Mutating a nanobody against an S4 domain protein

The target is an RNA-binding S4 domain-containing protein from Erythrobacteraceae: MSADALETIRLDRLLVYLRFARTRSVARAMIESHCLRRNAKRVMRTSENVAVGDVLTLMVGNDVRVVEVLSIPERRASPALAKSHYRELDPRG

The starting binder is a nanobody of 121 residues: QVQLQESGGGLVQPGGSLRLSCAASGFTIRDYFMSWVRQAPGEGREWVSFIFSDDGSTYYADSVKGRFTIARDNVKNTLYLLMDSLKSDDTAVYYCAKIAGYSRDDGGIYWGQGTQVTVSS

A model of the two together, with the target as the first chain:
């Protein structure tokens, strides 16, 4: 088994860093509502680890967002910088 | 290679029904998060419905909720969209999409060619 040299981040922290949630408390509430998926699996724990290449599906209310993680930011990013860390899989292309 | 082939579109009167089919090859639809997407004339694409691989749960856009049903037949490797009570606003090209699987290496969205649905009033 190759060593896991790939960087990972807790989902609750990533949601804050990418500005999908304002605070860790909001991020944890989102995760605990079980409205998020990592790849094909529903996320059940706030400690879920996310790596580059993972696809996150966020189903908040009637809004659906599908994003691919391109890189892991070191801290909460500005809005413009946050968008550089993920690609939104928009049906428009 | 991954291929998605939509069919079942056509011209229908308001209040009518259609069943769209999406035959998949090159992958097993059971293992993937699958979707229907539509694009009305002059508009961007809209998520219509999802079916999730892990628990089989579904999602519907508010505009179609209660009228449309997503389903899959794992034996035929085919995704369906059952459309009832059609309205003129449902006129669009409908696309089948493979969104995400279990592995990161299976990433990327794959789209079919689309099938036209026209609801004339």
């Amino acid at each position: 088994m190759s060593a896991d040299a790939l960087e990972t981040i807790r989902l609750d922290r990533l949601l804050v860093y990418l500005r999908f949630a304002r605070t860790r408390s909001v991020a944890r509430a989102m995760i605990e509502s079980h409205c998020l998926r990592r790849n094909a699996k529903r996320v059940m724990r706030t400690s879920e680890n996310v790596a580059v290449g993972d696809v996150l599906t966020l189903m908040v209310g009637n809004d659906v967002r599908v994003v691919e993680v391109l890189s892991i930011p070191e801290r909460r990013a500005s809005p413009a910088l946050a968008k550089s860390h993920y690609r939104e899989l928009d049906p428009r292309g | 290679q991954v291929q998605l082939q939509e069919s079942g579109g056509g011209l229908v009167q308001p209040g009518g029904s259609l069943r769209l089919s999406c035959a998949a090859s090159g992958f097993t639809i059971r293992d993937y998060f699958m979707s229907w997407v539509r694009q009305a004339p002059g508009e961007g694409r809209e998520w219509v419905s999802f079916i999730f691989s892990d628990d089989g749960s579904t999602y519907y856009a508010d505009s179609v909720k209660g009228r449309f049903t997503i389903a899959r037949d794992n034996v035929k490797n085919t995704l369906y969209l059952l459309m009832d009570s059609l309205k003129s606003d449902d006129t669009a090209v409908y696309y089948c999409a493979k969104i995400a699987g279990y592995s990161r290496d299976d990433g990327g969205i794959y789209w079919g060619q689309g099938t036209q649905v026209t609801v004339s009033s």

The site spans several strands and loops. On the target, R37, K41 and R42 form a basic patch beside N39 and A40, while V55, M59, V64, V66, L89 and P91 offer nonpolar surface. Numbering runs sequentially along each chain, with no antibody scheme, and residues belong to the binder unless assigned to the target.

Every structure and binding effect here is computed, not measured. Each variant is compared with its parent, the best design so far.

Q: F52 in CDR2 rests on target R37 and M59. Y59 touches target M59 and V64 and hydrogen-bonds to the target's N62 backbone, while I109 in CDR3 meets target L89. How does F52R+Y59F+I109V compare with the parent?

A: Its predicted affinity falls far short, and no reliable complex emerges. An arginine beside target R37 may be repelled, though the three effects cannot be separated.

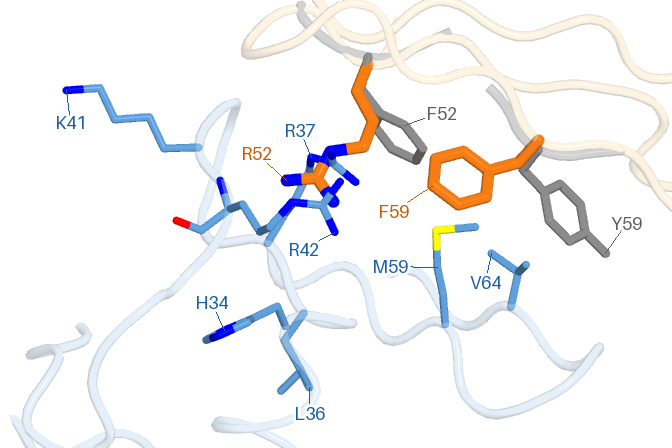
F52R+Y59F overlaid on the parent's pose near target R37, M59 and V64, with old side chains gray, new ones orange and target residues blue. Only one of the repeated predictions is pictured each time, with dashes for its possible hydrogen bonds; only those that persist from model to model count as bonds in the text.

Q: S53 grazes target A40, and A100 sits against target V55. What is S53G+A100D likely to do to binding?

A: Likely diminish it greatly, leaving the binder's placement uncertain. A carboxylate against valine could be costly, and glycine may loosen CDR2.

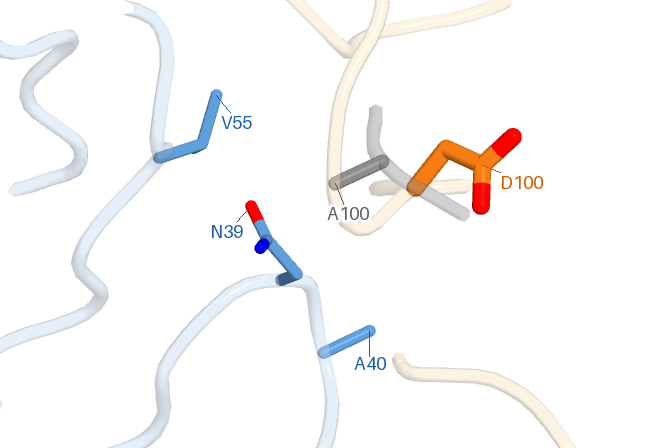
A100D beside target N39, A40 and V55.

Q: F33 in CDR1 leans on target T57, Y102 brushes target N39 and A40, and D105 has no lasting partner. How does F33N+Y102V+D105L alter the interaction?

A: The modelled interaction is enhanced, and this variant becomes the parent. N33 hydrogen-bonds to the backbone of target N39, V102 skims target A40, and L105 makes no stable contact. The new bond may help, but so may removing the charge at 105.

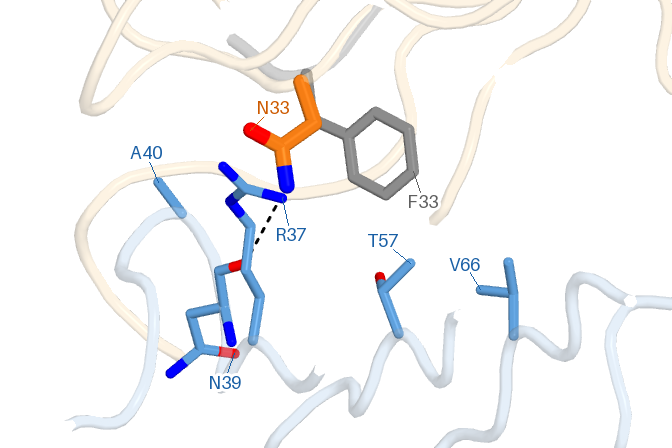
F33N among target N39, A40 and T57.

Q: F52 covers target R37 and M59, and G101 shares a backbone hydrogen bond with target A40. Does F52L+G101H strengthen binding?

A: No, predicted binding gets much weaker, with no dependable pose. Leucine lacks the flat ring that suits an arginine, and histidine may crowd the close backbone approach.

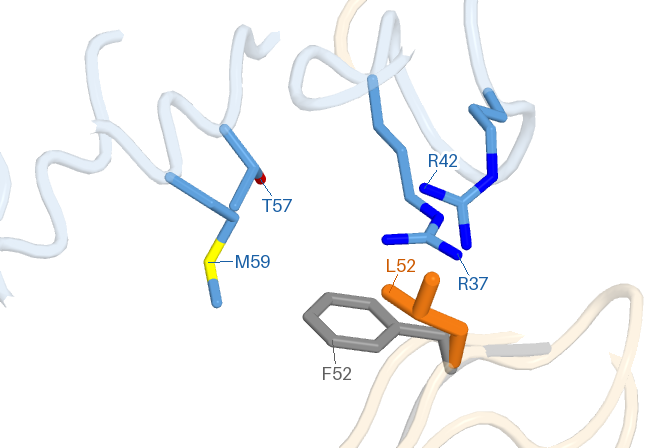
F52L overlaid on the parent's pose near target R37 and M59.

Q: D54 forms a salt bridge with target R37, touches target A40 and K41, and hydrogen-bonds to the target's R42 backbone. A100 meets target N39 and V55. Does D54K+A100I leave affinity intact?

A: No, computed affinity drops sharply, and the complex is unresolved. Lysine probably repels the basic patch, while isoleucine may be too bulky.

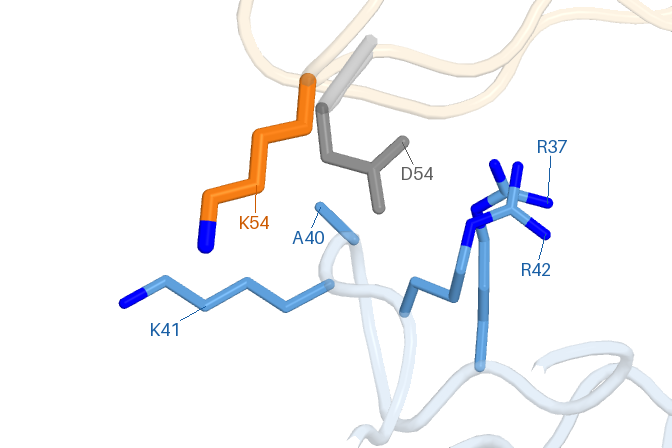
D54K overlaid on the parent's pose near target R37, K41 and R42.

Q: F50 contacts target V64 and V66, and F52 target R37 and M59. R104 lies along target A51 and G53, near target R38, and forms a salt bridge with target D54. Is binding diminished in F50Y+F52Y+R104K?

A: Yes, it is predicted to be greatly diminished, with no trustworthy pose. Though conservative, these mutations may bury hydroxyls against nonpolar surface and shorten the reach to target D54.

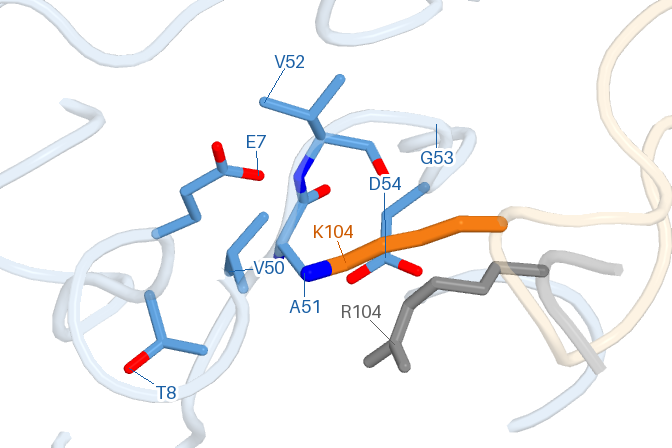
R104K overlaid on the parent's pose near target A51, G53 and D54.

Q: F50 sits on target V64 and V66, S57 hydrogen-bonds to target R37 and R42, and I99 just reaches target T57 and V66. How does F50N+S57N+I99S compare with the parent?

A: It falls well short in computed affinity and cannot be placed reliably. Lost nonpolar packing and disturbed hydrogen bonds are both plausible causes.

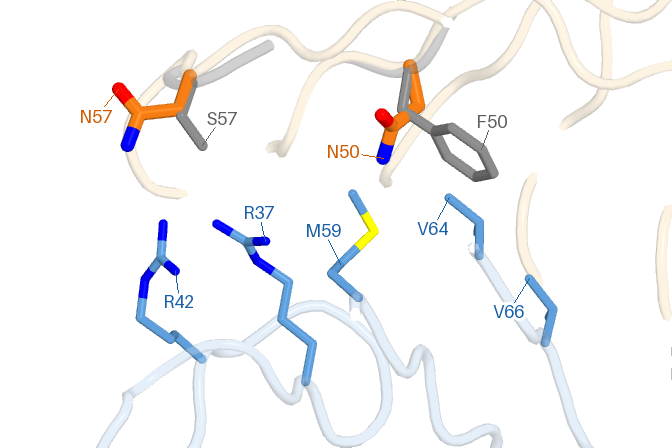
F50N+S57N overlaid on the parent's pose near target R37, R42, V64 and V66.

Q: D55 pairs with target R37 and R42, R104 pairs with target D54, and I109 touches target L89. What is D55Q+R104E+I109L likely to do?

A: Likely weaken binding severely, and no convincing pose remains. Glutamine cannot form salt bridges and glutamate would face an acidic residue, so charge pairing probably suffers in both places.

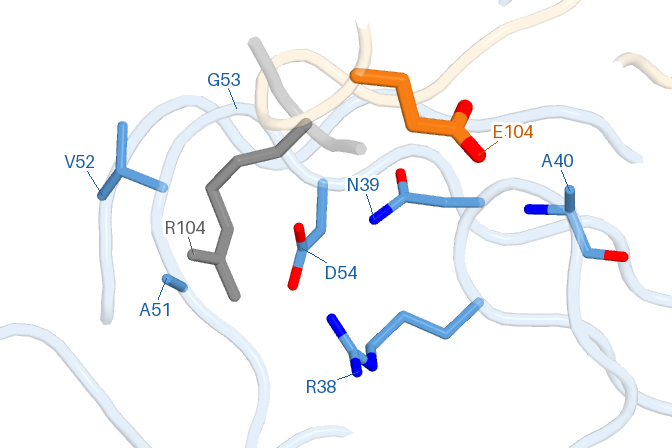
R104E overlaid on the parent's pose near target R38 and D54.

Q: S53 makes only glancing contact with target A40. How does S53N alter the interaction?

A: The predicted interaction is diminished. N53 presses more closely on target A40, but Y59 loses its hydrogen bond to the target's N62 backbone. The larger side chain may shift CDR2.

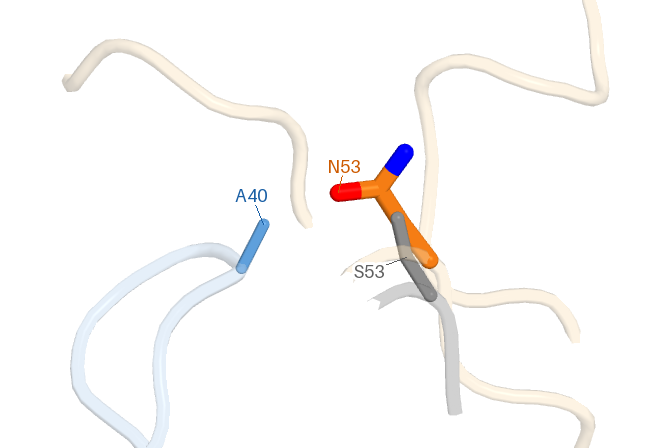
S53N beside target A40.

Q: D54 engages target R37, A40, K41 and R42. Does D54L strengthen binding?

A: No, modelled binding gets far weaker, without a credible pose. Leucine has a similar shape but forms neither salt bridges nor side-chain hydrogen bonds, which suggests that the carboxylate matters.

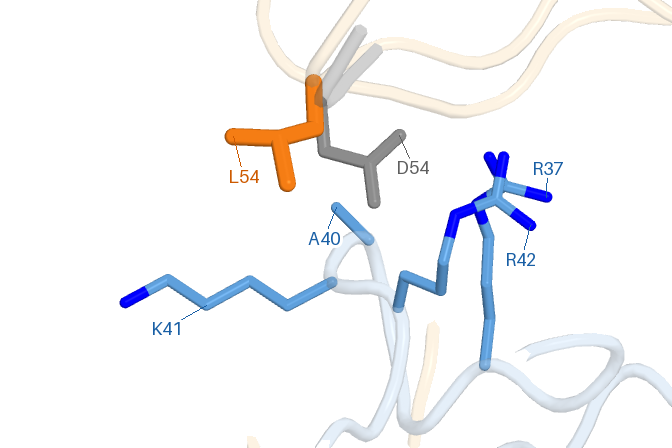
D54L overlaid on the parent's pose near target R37, K41 and R42.

Q: The F52 ring lies against target R37 and M59. Does F52Q leave affinity intact?

A: No, predicted affinity drops steeply, and the binder finds no clear position. A flexible polar side chain apparently cannot replace this aromatic surface.

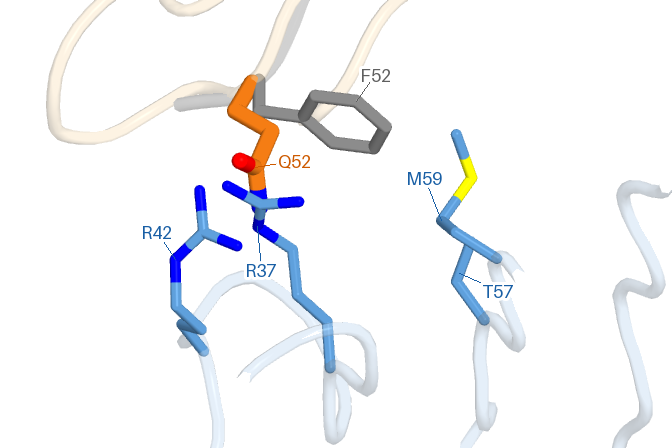
F52Q overlaid on the parent's pose near target R37 and M59.

Q: I109 rests against target L89. Is binding diminished in I109F?

A: No, computed binding is enhanced, and this becomes the parent. F109 keeps the contact and L105 now reaches target V55, although framework V37 leaves target P91. The larger ring may settle CDR3 against the nonpolar surface.

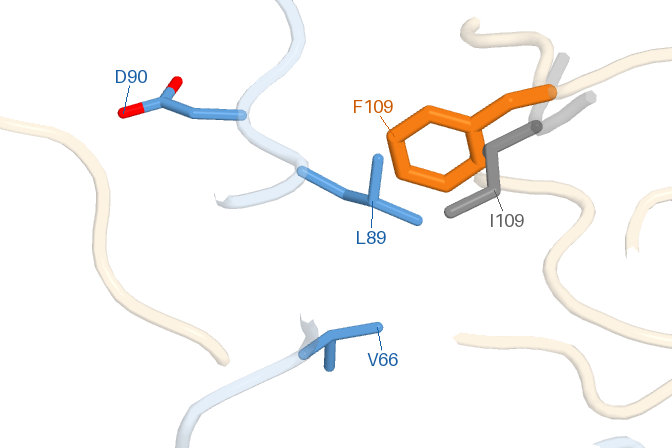
I109F beside target V66, L89 and D90.

Q: N33 bonds to the target's N39 backbone, and L105 touches target V55 and E68. How does N33F+L105G compare with the parent?

A: It falls far short in predicted affinity. F33 meets target A40 and T57, the G105 backbone bonds to target D54, and R104 moves near the like-charged target R38. W47 also loses target V64. The new contacts apparently fail to replace the old, but neither mutation can be blamed alone.

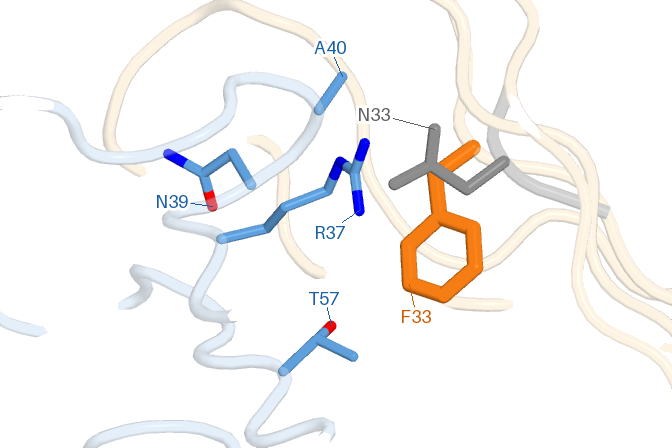
N33F among target N39, A40 and T57.

Q: G101 bonds backbone to backbone with target A40. What is G101H alone likely to do to binding?

A: Likely diminish it. H101 touches target N39 and A40, and its backbone bonds to target V55 instead. S103 gains a hydrogen bond to target E68, but A100 loses target N39 and V55. Making room for a side chain seems to rearrange the loop unfavorably.

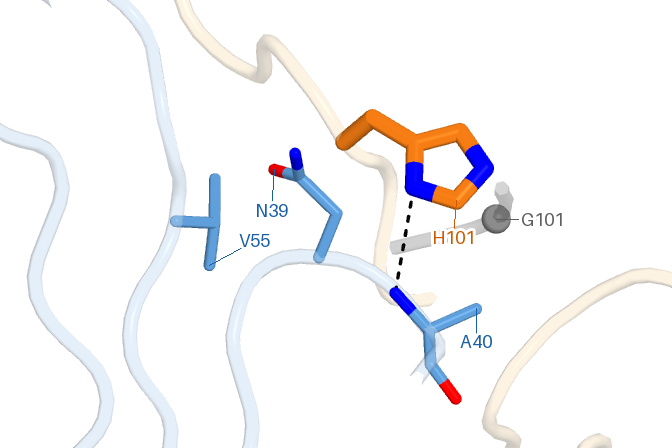
G101H near target N39, A40 and V55, with the parent overlaid on the variant's pose.

Q: D54 sits in the basic patch, paired with target R37, and Y59 lies on target M59 and V64. How does D54F+Y59G alter the interaction?

A: The modelled interaction is greatly diminished, and its geometry is uncertain. Losing the salt bridge and the tyrosine's packing could each contribute.

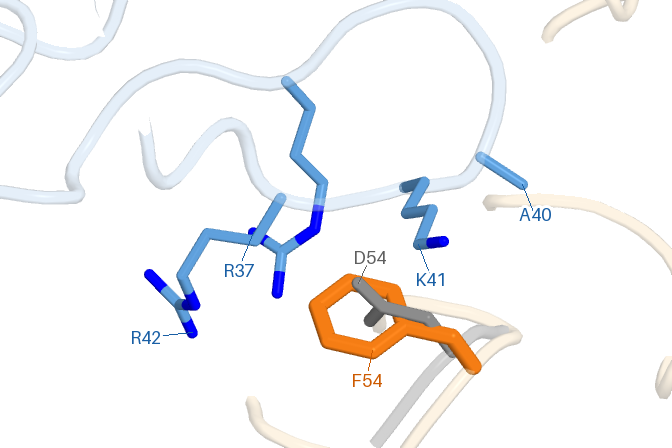
D54F overlaid on the parent's pose near target R37, K41 and R42.

Q: D54 bonds to target R37 and R42 and touches target A40 and K41. Does D54M strengthen binding?

A: No, binding is predicted to weaken. M54 retains only target A40, and L105 loses target V55, so the missing carboxylate again looks costly. The penalty is milder than for leucine, perhaps because methionine is more flexible or because the parent differs.

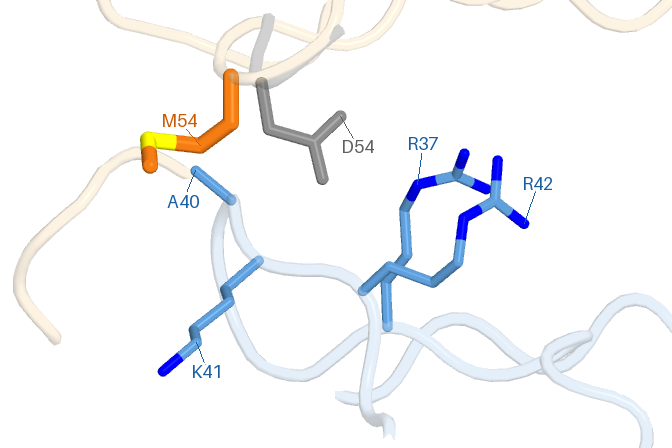
M54 and the aspartate it replaces beside target R37, A40, K41 and R42.

Q: F52 and Y59 together cover target R37, M59 and V64. R104 touches target N39 and G53, bonds to the target's V52 backbone and pairs with target D54. Does F52Y+Y59F+R104F leave affinity intact?

A: No, expected affinity drops heavily, with no reliable pose. The lost salt bridge is one suspect, and the added hydroxyl at 52 is another.

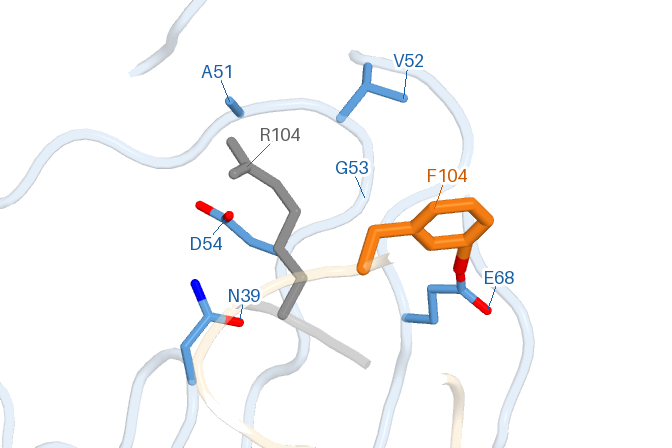
R104F near target N39, V52, G53 and D54.

Q: L105 lies against target V55 and E68. Is binding diminished in L105I?

A: Yes, computed binding is diminished. I105 holds no lasting target contact, although V37 regains target P91. Branching nearer the backbone may fit this loop less well.

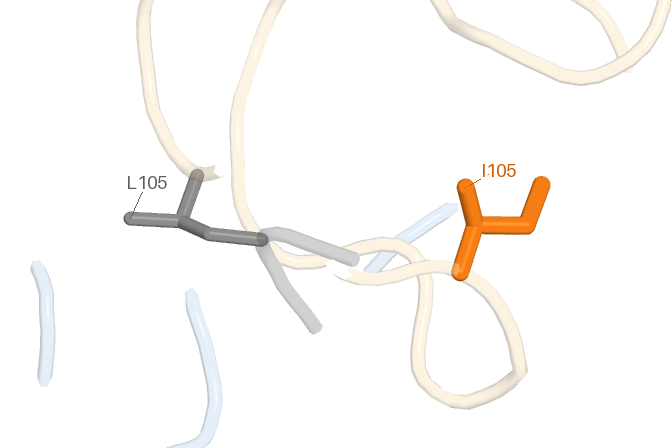
L105I with the parent overlaid on the variant's pose and no target residue near enough to draw.

Q: V102 lightly brushes target N39 and A40, and L105 contacts target V55 and E68. How does V102Y+L105Y compare with the parent?

A: It outperforms the parent in predicted affinity and is carried forward. The restored Y102 lies against target A40 and K41, and F109 gains target E68, though R104 approaches target R38. Y105 has no steady partner, so contacts do not explain its role. The added packing may help, but neither mutation is isolated.

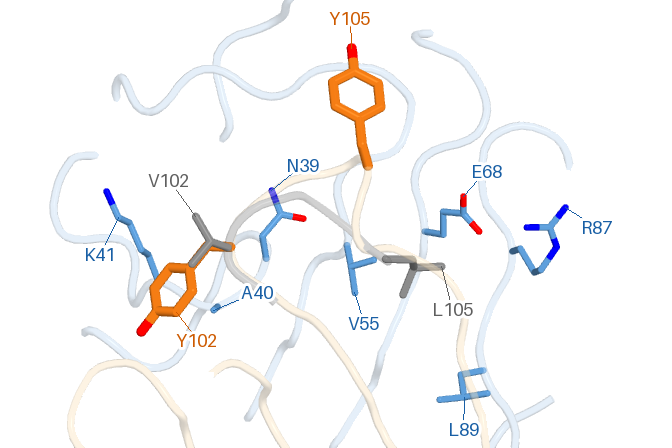
V102Y+L105Y with target A40, K41, V55 and E68.

That variant is the best design overall, with far better predicted binding than the start. Its net changes are F33N+D105Y+I109F, giving this sequence: QVQLQESGGGLVQPGGSLRLSCAASGFTIRDYNMSWVRQAPGEGREWVSFIFSDDGSTYYADSVKGRFTIARDNVKNTLYLLMDSLKSDDTAVYYCAKIAGYSRYDGGFYWGQGTQVTVSS

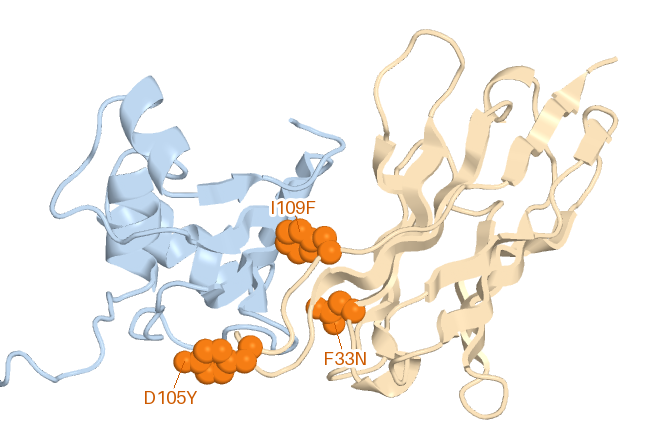
The final complex, with the target pale blue, the binder pale orange and side chains that differ from the start as orange spheres.

The predictions favor an acidic, hydrogen-bonding CDR2 against target R37 and R42, supplied by D54, D55 and S57, with phenylalanine at 52 and a small serine at 53. Single mutations support F52, S53 and D54 directly. F50 and Y59 cover the nonpolar surface around target M59 and V64, and N33 bonds to the target's N39 backbone, though their evidence comes only from combined mutations. Framework R45, W47, D62 and W111 add contacts that remain untested.

In CDR3, the predictions favor glycine at 101 for the backbone bond to target A40, and phenylalanine at 109 against target V55, V66, E68 and L89. Less directly, they support a small A100, an aromatic Y102 alongside Y105, and R104 paired with target D54. They argue against removing the acid at 54, replacing the ring at 52, enlarging 53 or 101, or putting isoleucine at 105. Placing like charges opposite the basic patch or target D54 also appears unfavorable.